Editing a minibinder against a Nudix hydrolase domain-containing protein

The starting design is a 64-residue minibinder that lays its strands across a patch of aromatic residues and prolines on its target, a Nudix hydrolase domain-containing protein. Every structure and binding outcome here is a computer prediction, not a measurement.

Target sequence: MPKRSAGILMYRGAGTALELLLVHPGGPFWAKKDDGAWSIPKGEYQPDEEPLACARREFAEELGQAPPQGGYVDLGEVRQRGRKTIAAFGVTGDFEPAALKSVAFEMEWPPRSGRMQSFPEVDRVAWFPPEAARTKILARQIPFIDRLLDRLT

Starting design: MRQRARLLGPADPADRRDLPKDVTVDDVDIYIDSQTINEDGNTILTVYIKYEGEDYYYILEMDN

The binder's L45 and M62 rest against the target's W30, and its V47 and L60 against the target's F29. Binder I30 reaches the target's P28, F29 and W109. Salt bridges surround these nonpolar contacts, including those from binder D18 to target R112 and from binder D63 to target K3 and K84. Each variant is made from the best design so far, called the parent, and is judged against it. All edits are to the binder.

Is the M62R variant predicted to lose or gain affinity relative to the parent? It loses a great deal. In the parent, M62 on the fifth strand lies against the target's W30. With arginine there, the binder cannot be placed reliably, so there are no new contacts to inspect. A charged group may be a poor substitute for methionine beside that ring.

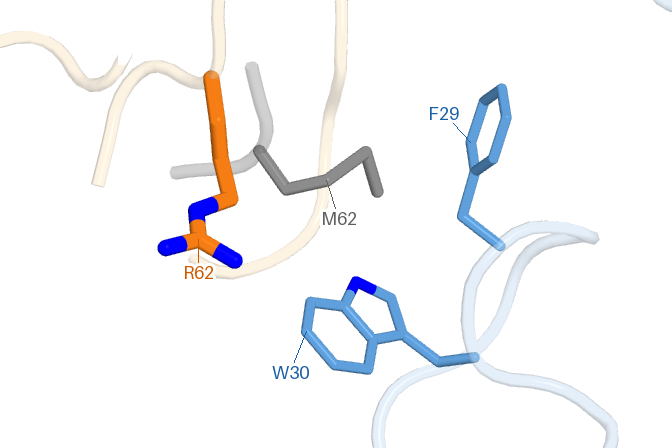
M62R near the target's F29 and W30, with the old side chain in gray, the new one in orange and target residues in blue. The close-ups each come from a single predicted structure, whose polar contacts are dashed; a bond that most other predictions lack is treated as absent in the text.

Does D18G make this a better binder? No, it is predicted to be a worse one. The loop residue D18 leans on the target's R112 and forms a salt bridge with it, whereas glycine holds no lasting contact. Binder P10 now meets that arginine, but apparently cannot make up for the lost charge pair. Binder Q3 also loses a hydrogen bond to target E121.

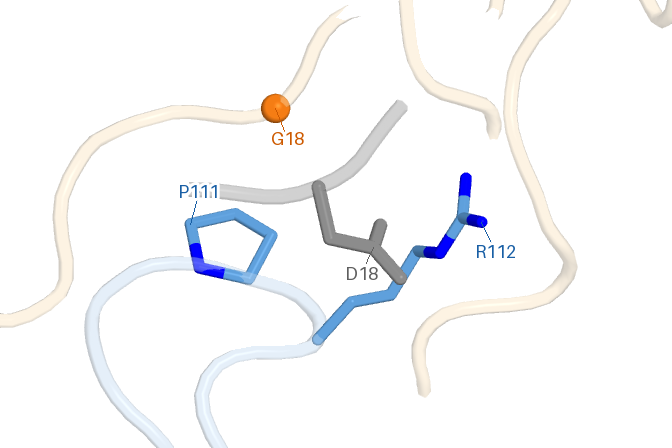
D18G beside the target's P111 and R112.

Should we expect Q35E to boost binding? No, expect a decline. Neither glutamine nor glutamate at this third-strand position keeps in touch with the target, so the local contacts do not explain the result. Farther away, binder Q3 and A5 lose their packing against target E121 and M107, respectively.

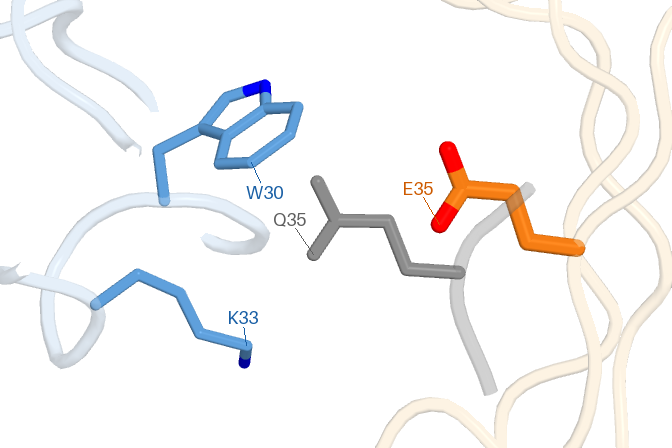
Q35E with the target's W30 and K33.

Would you expect V23A to help the binder engage the target? No, predicted engagement seems unaffected, and the parent stays. This second-strand residue hydrogen-bonds to the target's W109 through its backbone, which alanine does too. That probably explains why the shorter side chain is tolerated.

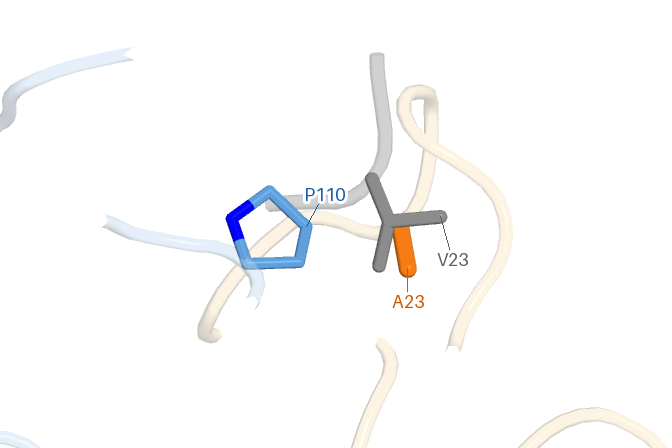
V23A near the target's P110.

Does D22L/Q35E make the binder stick better to the target? Yes, it improves predicted binding. On the second strand, D22 only grazes the target's R115, and L22 only grazes the target's F29. Position 35 still has no stable partner.

The larger change is that the whole binder shifts. Its R2 gains a salt bridge to target E62, its V23 meets target K32, and its Q3 gains a hydrogen bond to target W30 while giving up some contact with target E121. The benefit may come from this new seating. Since Q35E alone does harm, D22L appears necessary to the pair, though it is not tested by itself. Both edits pass into the new parent.

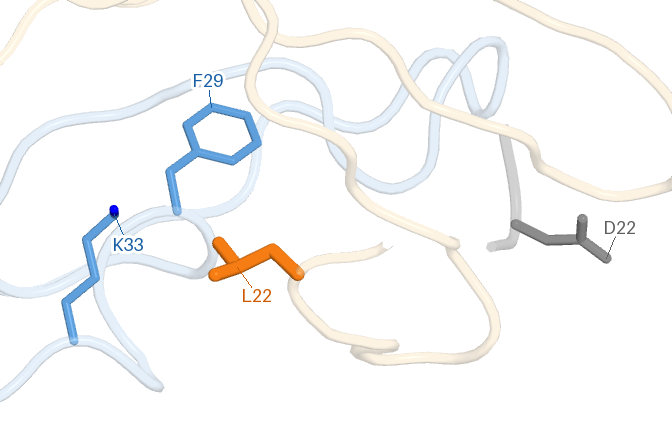
D22L with the target's F29 and K33, the old binder overlaid on the new pose.

Does the Q3M variant lose or gain predicted affinity? It loses heavily. From the first strand, Q3 hydrogen-bonds to the target's W30 and the backbone of its G26, and sits against its F105. Methionine is similar in size but lacks the amide that makes such bonds, a likely reason that no dependable bound arrangement emerges.

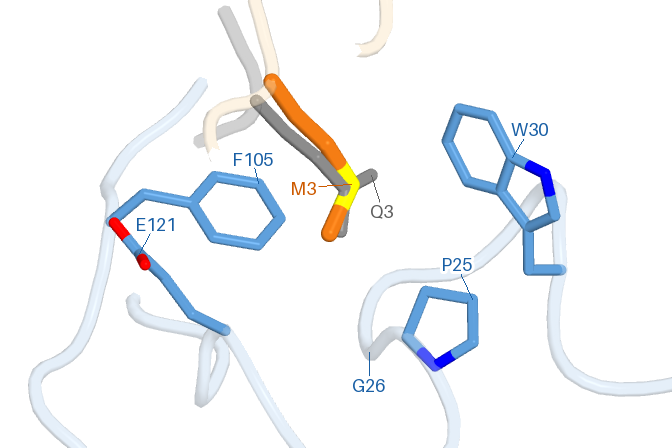
Q3M among the target's P25, G26, W30, F105 and E121.

Does L45I make for a better binder? No, the prediction is for a worse one. Both leucine and isoleucine at this fourth-strand position touch the target's W30, so the contacts alone offer no explanation. Isoleucine branches closer to the backbone and may fit the ring less comfortably.

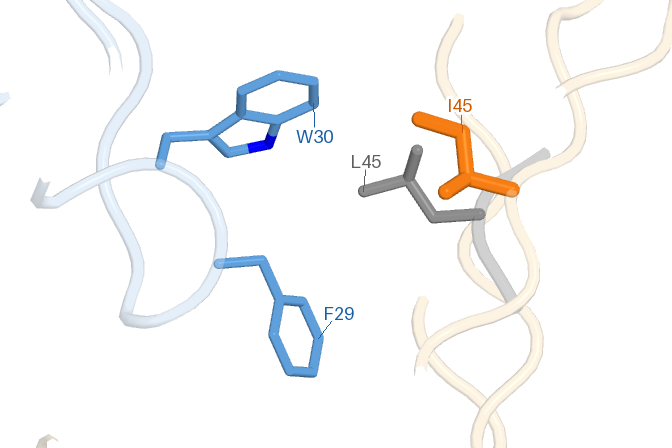
L45I next to the target's F29 and W30.

Should we expect a boost in binding from L22E/I49L? No, a decline is expected. Glutamate at position 22 gives up leucine's faint contact with the target's F29. On the fourth strand, I49 rests on target P111, while L49 turns to target W109. Binder V25 and D26 lose, respectively, packing and a hydrogen bond with that tryptophan. Either edit, or both, could be responsible.

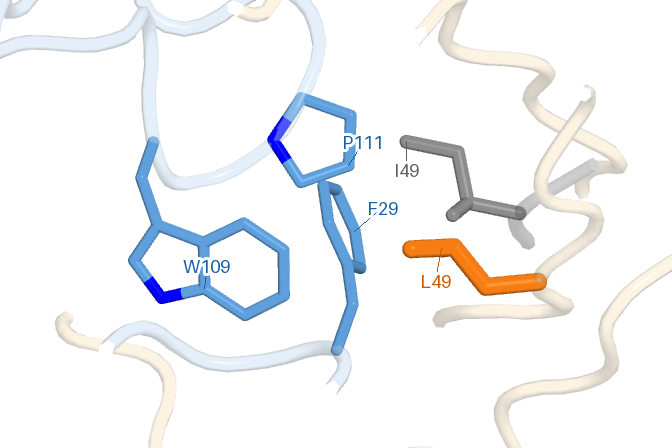
I49L with the target's F29, W109 and P111.

Would you expect D40G/Y58F to help engagement? No, it is predicted to hinder it severely. The loop residue D40 lies against the target's K3, whereas glycine merely brushes the target's K3, R83 and K84. On the fifth strand, Y58 touches target F29 and W109 and hydrogen-bonds to the backbone of target E108. Phenylalanine, lacking the hydroxyl, loses that bond and trades W109 for target P111. The salt bridge from binder R2 to target E62 also goes. The damage cannot be assigned to either edit alone.

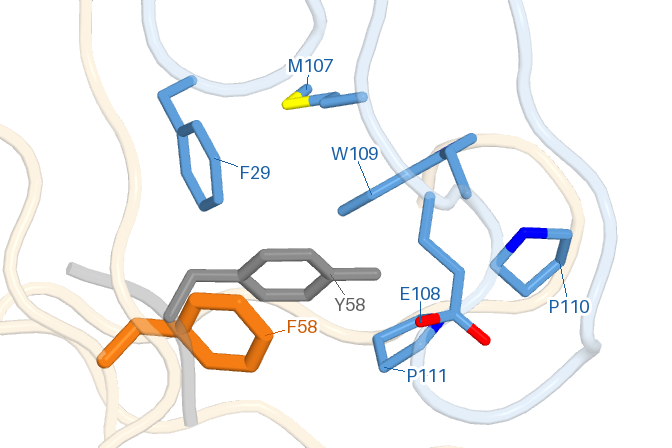
Y58F amid the target's F29, M107, E108, W109, P110 and P111.

Does L60N make the binder stick better? Yes, modelled binding improves, and the edit is carried forward. L60, on the fifth strand, lies against the target's F29 and W30. Asparagine stays against F29 and forms a hydrogen bond with W30. Tryptophan has a ring NH as well as a greasy face, so a small polar neighbor may suit it. The gain comes even though binder Q3 loses its own bond to that tryptophan and binder E39 loses a backbone bond to target R83.

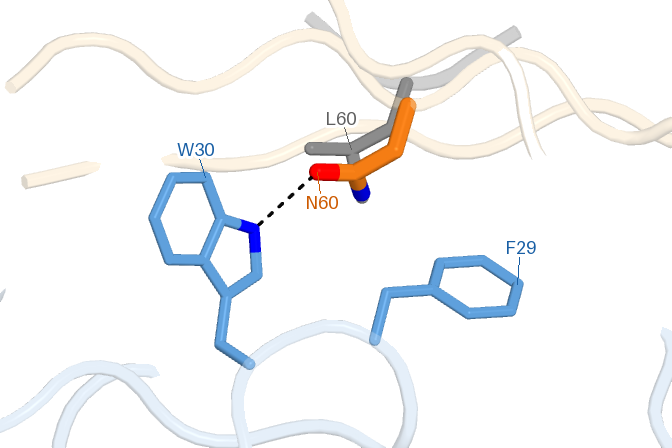
L60N beside the target's F29 and W30.

Does the L22A/M62R variant lose or gain affinity against this parent? It is predicted to lose. Binder L22 now rests on the target's K32, which alanine hardly reaches. R62 keeps methionine's contacts with target P25 and W30 and adds a hydrogen bond to the backbone of target A37. Next door, binder D63 loses its salt bridge to target K42. This variant cannot separate the effects of the two edits.

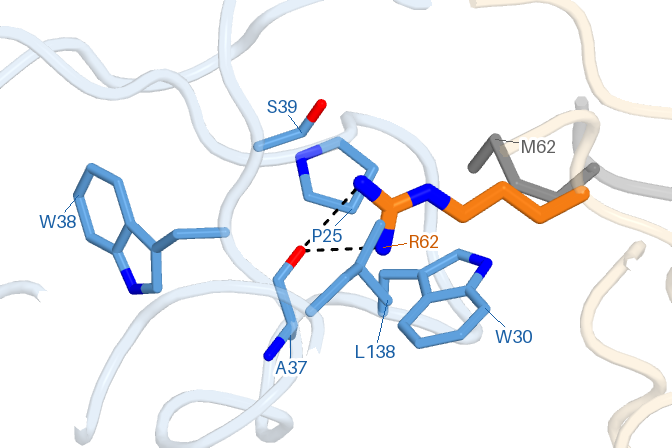
M62R, from the L22A/M62R variant, with the target's P25, W30, A37, W38, S39 and L138.

Does M62R alone make the present parent a better binder? No, it is computed to be a worse one. Arginine again touches the target's P25 and W30 and bonds to the backbone of its A37, and binder Q3 and N64 gain hydrogen bonds too. The contacts therefore do not account for the decline. Since this edit also harms the starting design, a reasonable inference is that drawing a charge out of water into this site costs more than new bonds repay.

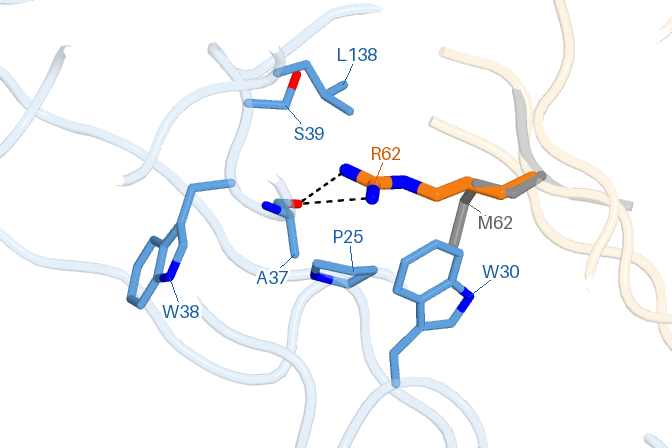
M62R on its own, with the target's P25, W30, A37, W38, S39 and L138.

Should we expect I49A to boost binding? Yes, a boost is predicted, and this variant becomes the parent. Isoleucine sits against the target's P111, while alanine only skims it. Elsewhere, binder E39 recovers its backbone bond to target R83, and binder N60 loses its hydrogen bond to target W30. Less contact is no obvious reason for a gain, but a smaller side chain may let the rest of the binder settle more favorably.

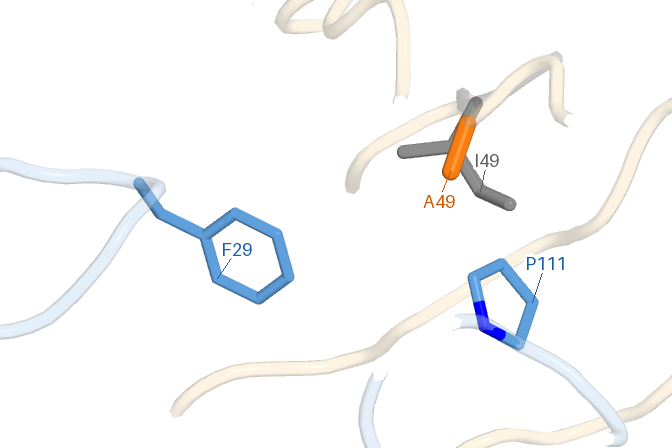
I49A near the target's F29 and P111.

Would you expect G41S to help the binder engage the target? No, modelled engagement is about the same, and the edit is not kept. At the start of the fourth strand, G41 makes a backbone hydrogen bond to the target's Q80. Serine instead nestles against target Q80 and K84 and bonds to the backbone of the latter, which looks like an even exchange.

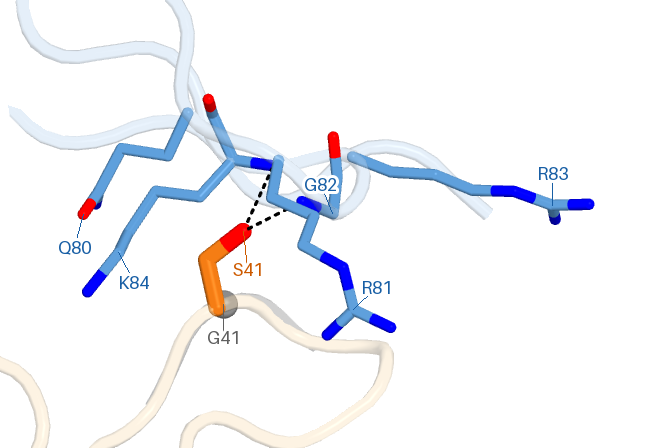
G41S alongside the target's Q80, R81, G82, R83 and K84.

Does E35A make the binder hold the target better? No, predicted binding stays roughly where it was, so E35 remains. In this parent the glutamate forms a salt bridge with the target's K33. Alanine loses it, and binder L45 also parts from that lysine. The bridge seems to be worth little, as is common for charge pairs that compete with water.

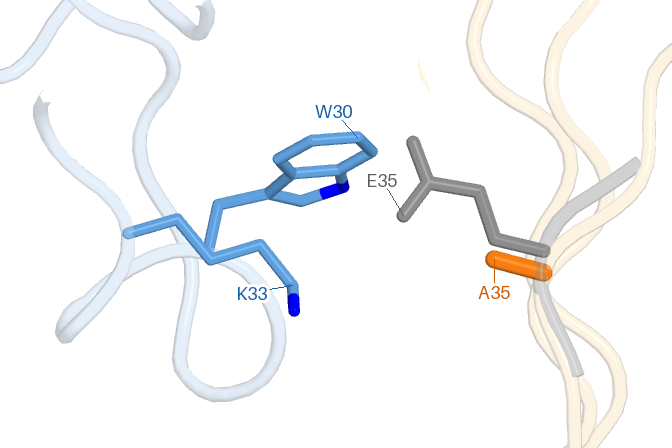
E35A with the target's W30 and K33.

Does the D63P variant lose or gain affinity relative to the parent? It loses predicted affinity. At the end of the fifth strand, D63 forms salt bridges with the target's K42 and K84, despite lying near the target's negatively charged E44. Proline keeps the backbone hydrogen bond to K42 but forfeits both bridges, and binder R2 loses its bridge to target E58. Those attractions probably outweigh the repulsion removed, and proline may also strain the strand.

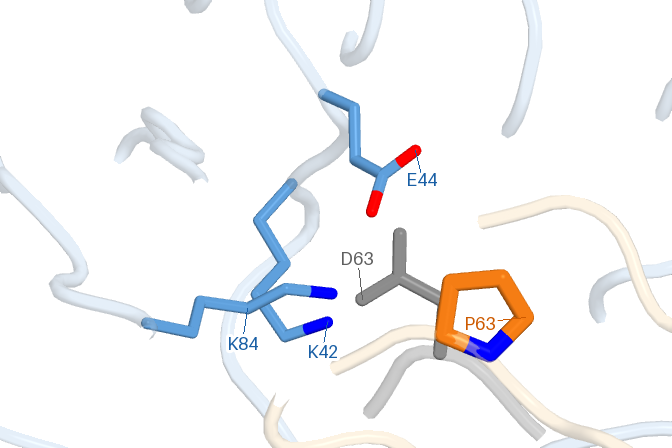
D63P among the target's K42, E44 and K84.

Does I30Y make this a better binder? No, it is predicted to be a far worse one. From the third strand, I30 spans the target's P28, F29 and W109. Tyrosine keeps P28 and F29 and adds a hydrogen bond to the backbone of P28, but loses W109. Binder L22 and L45 also come away from target K32 and K33, respectively. The larger, flatter side chain seems a poor match for this spot.

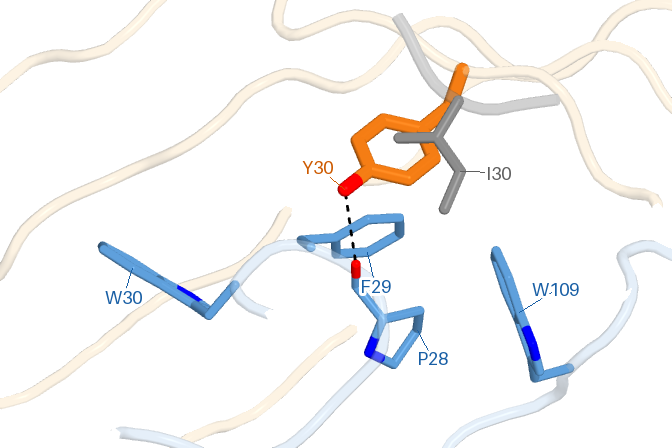
I30Y beside the target's P28, F29, W30 and W109.

Should we expect stronger binding from E39R? No, expect no real change, and the parent stands. Either residue in this loop makes a backbone-to-backbone hydrogen bond with the target's R83. The side chain takes no part in that bond, which is probably why even a charge reversal is tolerated.

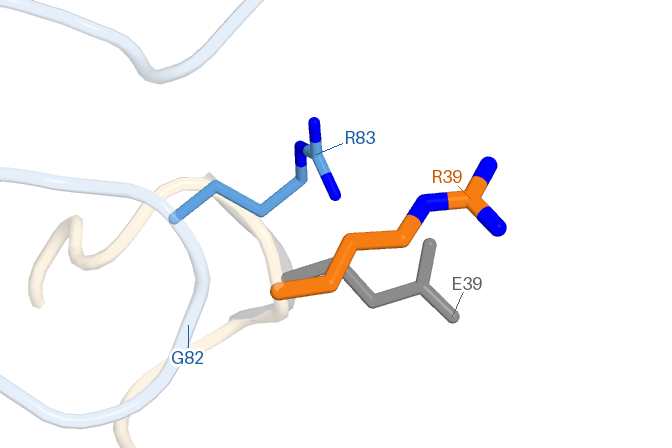
E39R next to the target's G82 and R83.

Would you expect I30N to help the binder engage the target? No, it is expected to hinder engagement greatly. Of isoleucine's partners on the target, asparagine keeps only F29, losing P28 and W109. Binder D26 also stops packing against that tryptophan, and binder V23 leaves target K32. Together with I30Y, this suggests that position 30 needs a nonpolar side chain shaped to reach across the whole cluster.

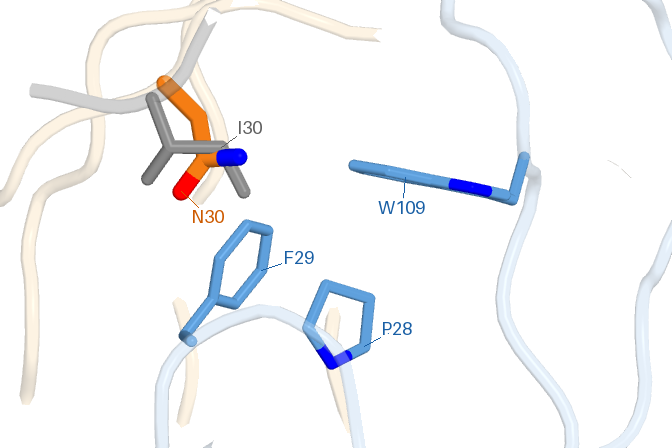
I30N with the target's P28, F29 and W109.

The best design overall is D22L/Q35E/I49A/L60N. It is predicted to bind far better than the starting design, and its interface is modelled with confidence.

Final design: MRQRARLLGPADPADRRDLPKLVTVDDVDIYIDSETINEDGNTILTVYAKYEGEDYYYINEMDN

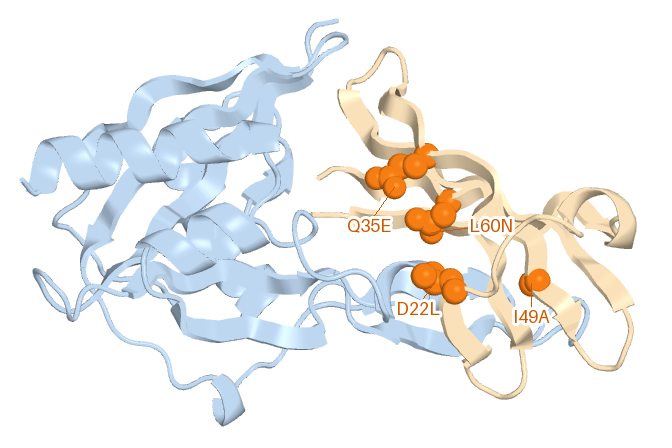
The whole final complex, with the target in pale blue, the binder in pale orange and the side chains that differ from the start as orange spheres.

The predictions favor a binder that fits closely over the target's P28, F29, W30 and W109. On the binder, that means isoleucine at 30 rather than tyrosine or asparagine, leucine at 45 rather than isoleucine, and methionine at 62 rather than arginine. More hydrophobic bulk is not always preferred: alanine does better than isoleucine at 49, and asparagine better than leucine at 60, although its hydrogen bond to the target's W30 is absent from the final complex.

Around that patch, the predictions favor particular polar partners: binder Q3 for the backbone of target G26, and binder D63 for target K42 and K84. Binder R2 pairs with target E58, E61 and E62, though no edit tests it, and binder D18 beats glycine in the starting pose. The binder's L22 and E35 help when introduced together, and its D40 and Y58 are best retained, with the evidence again coming from a pair.

There appears to be more freedom at binder positions 23, 39 and 41, each tested where it meets the target through its backbone, and at 35 in the final design. The changes to avoid are those that bring a charge to position 62, remove the amide at 3 or the acid at 63, or alter the shape at 30 or 45. An added hydrogen bond does not by itself mean better predicted binding.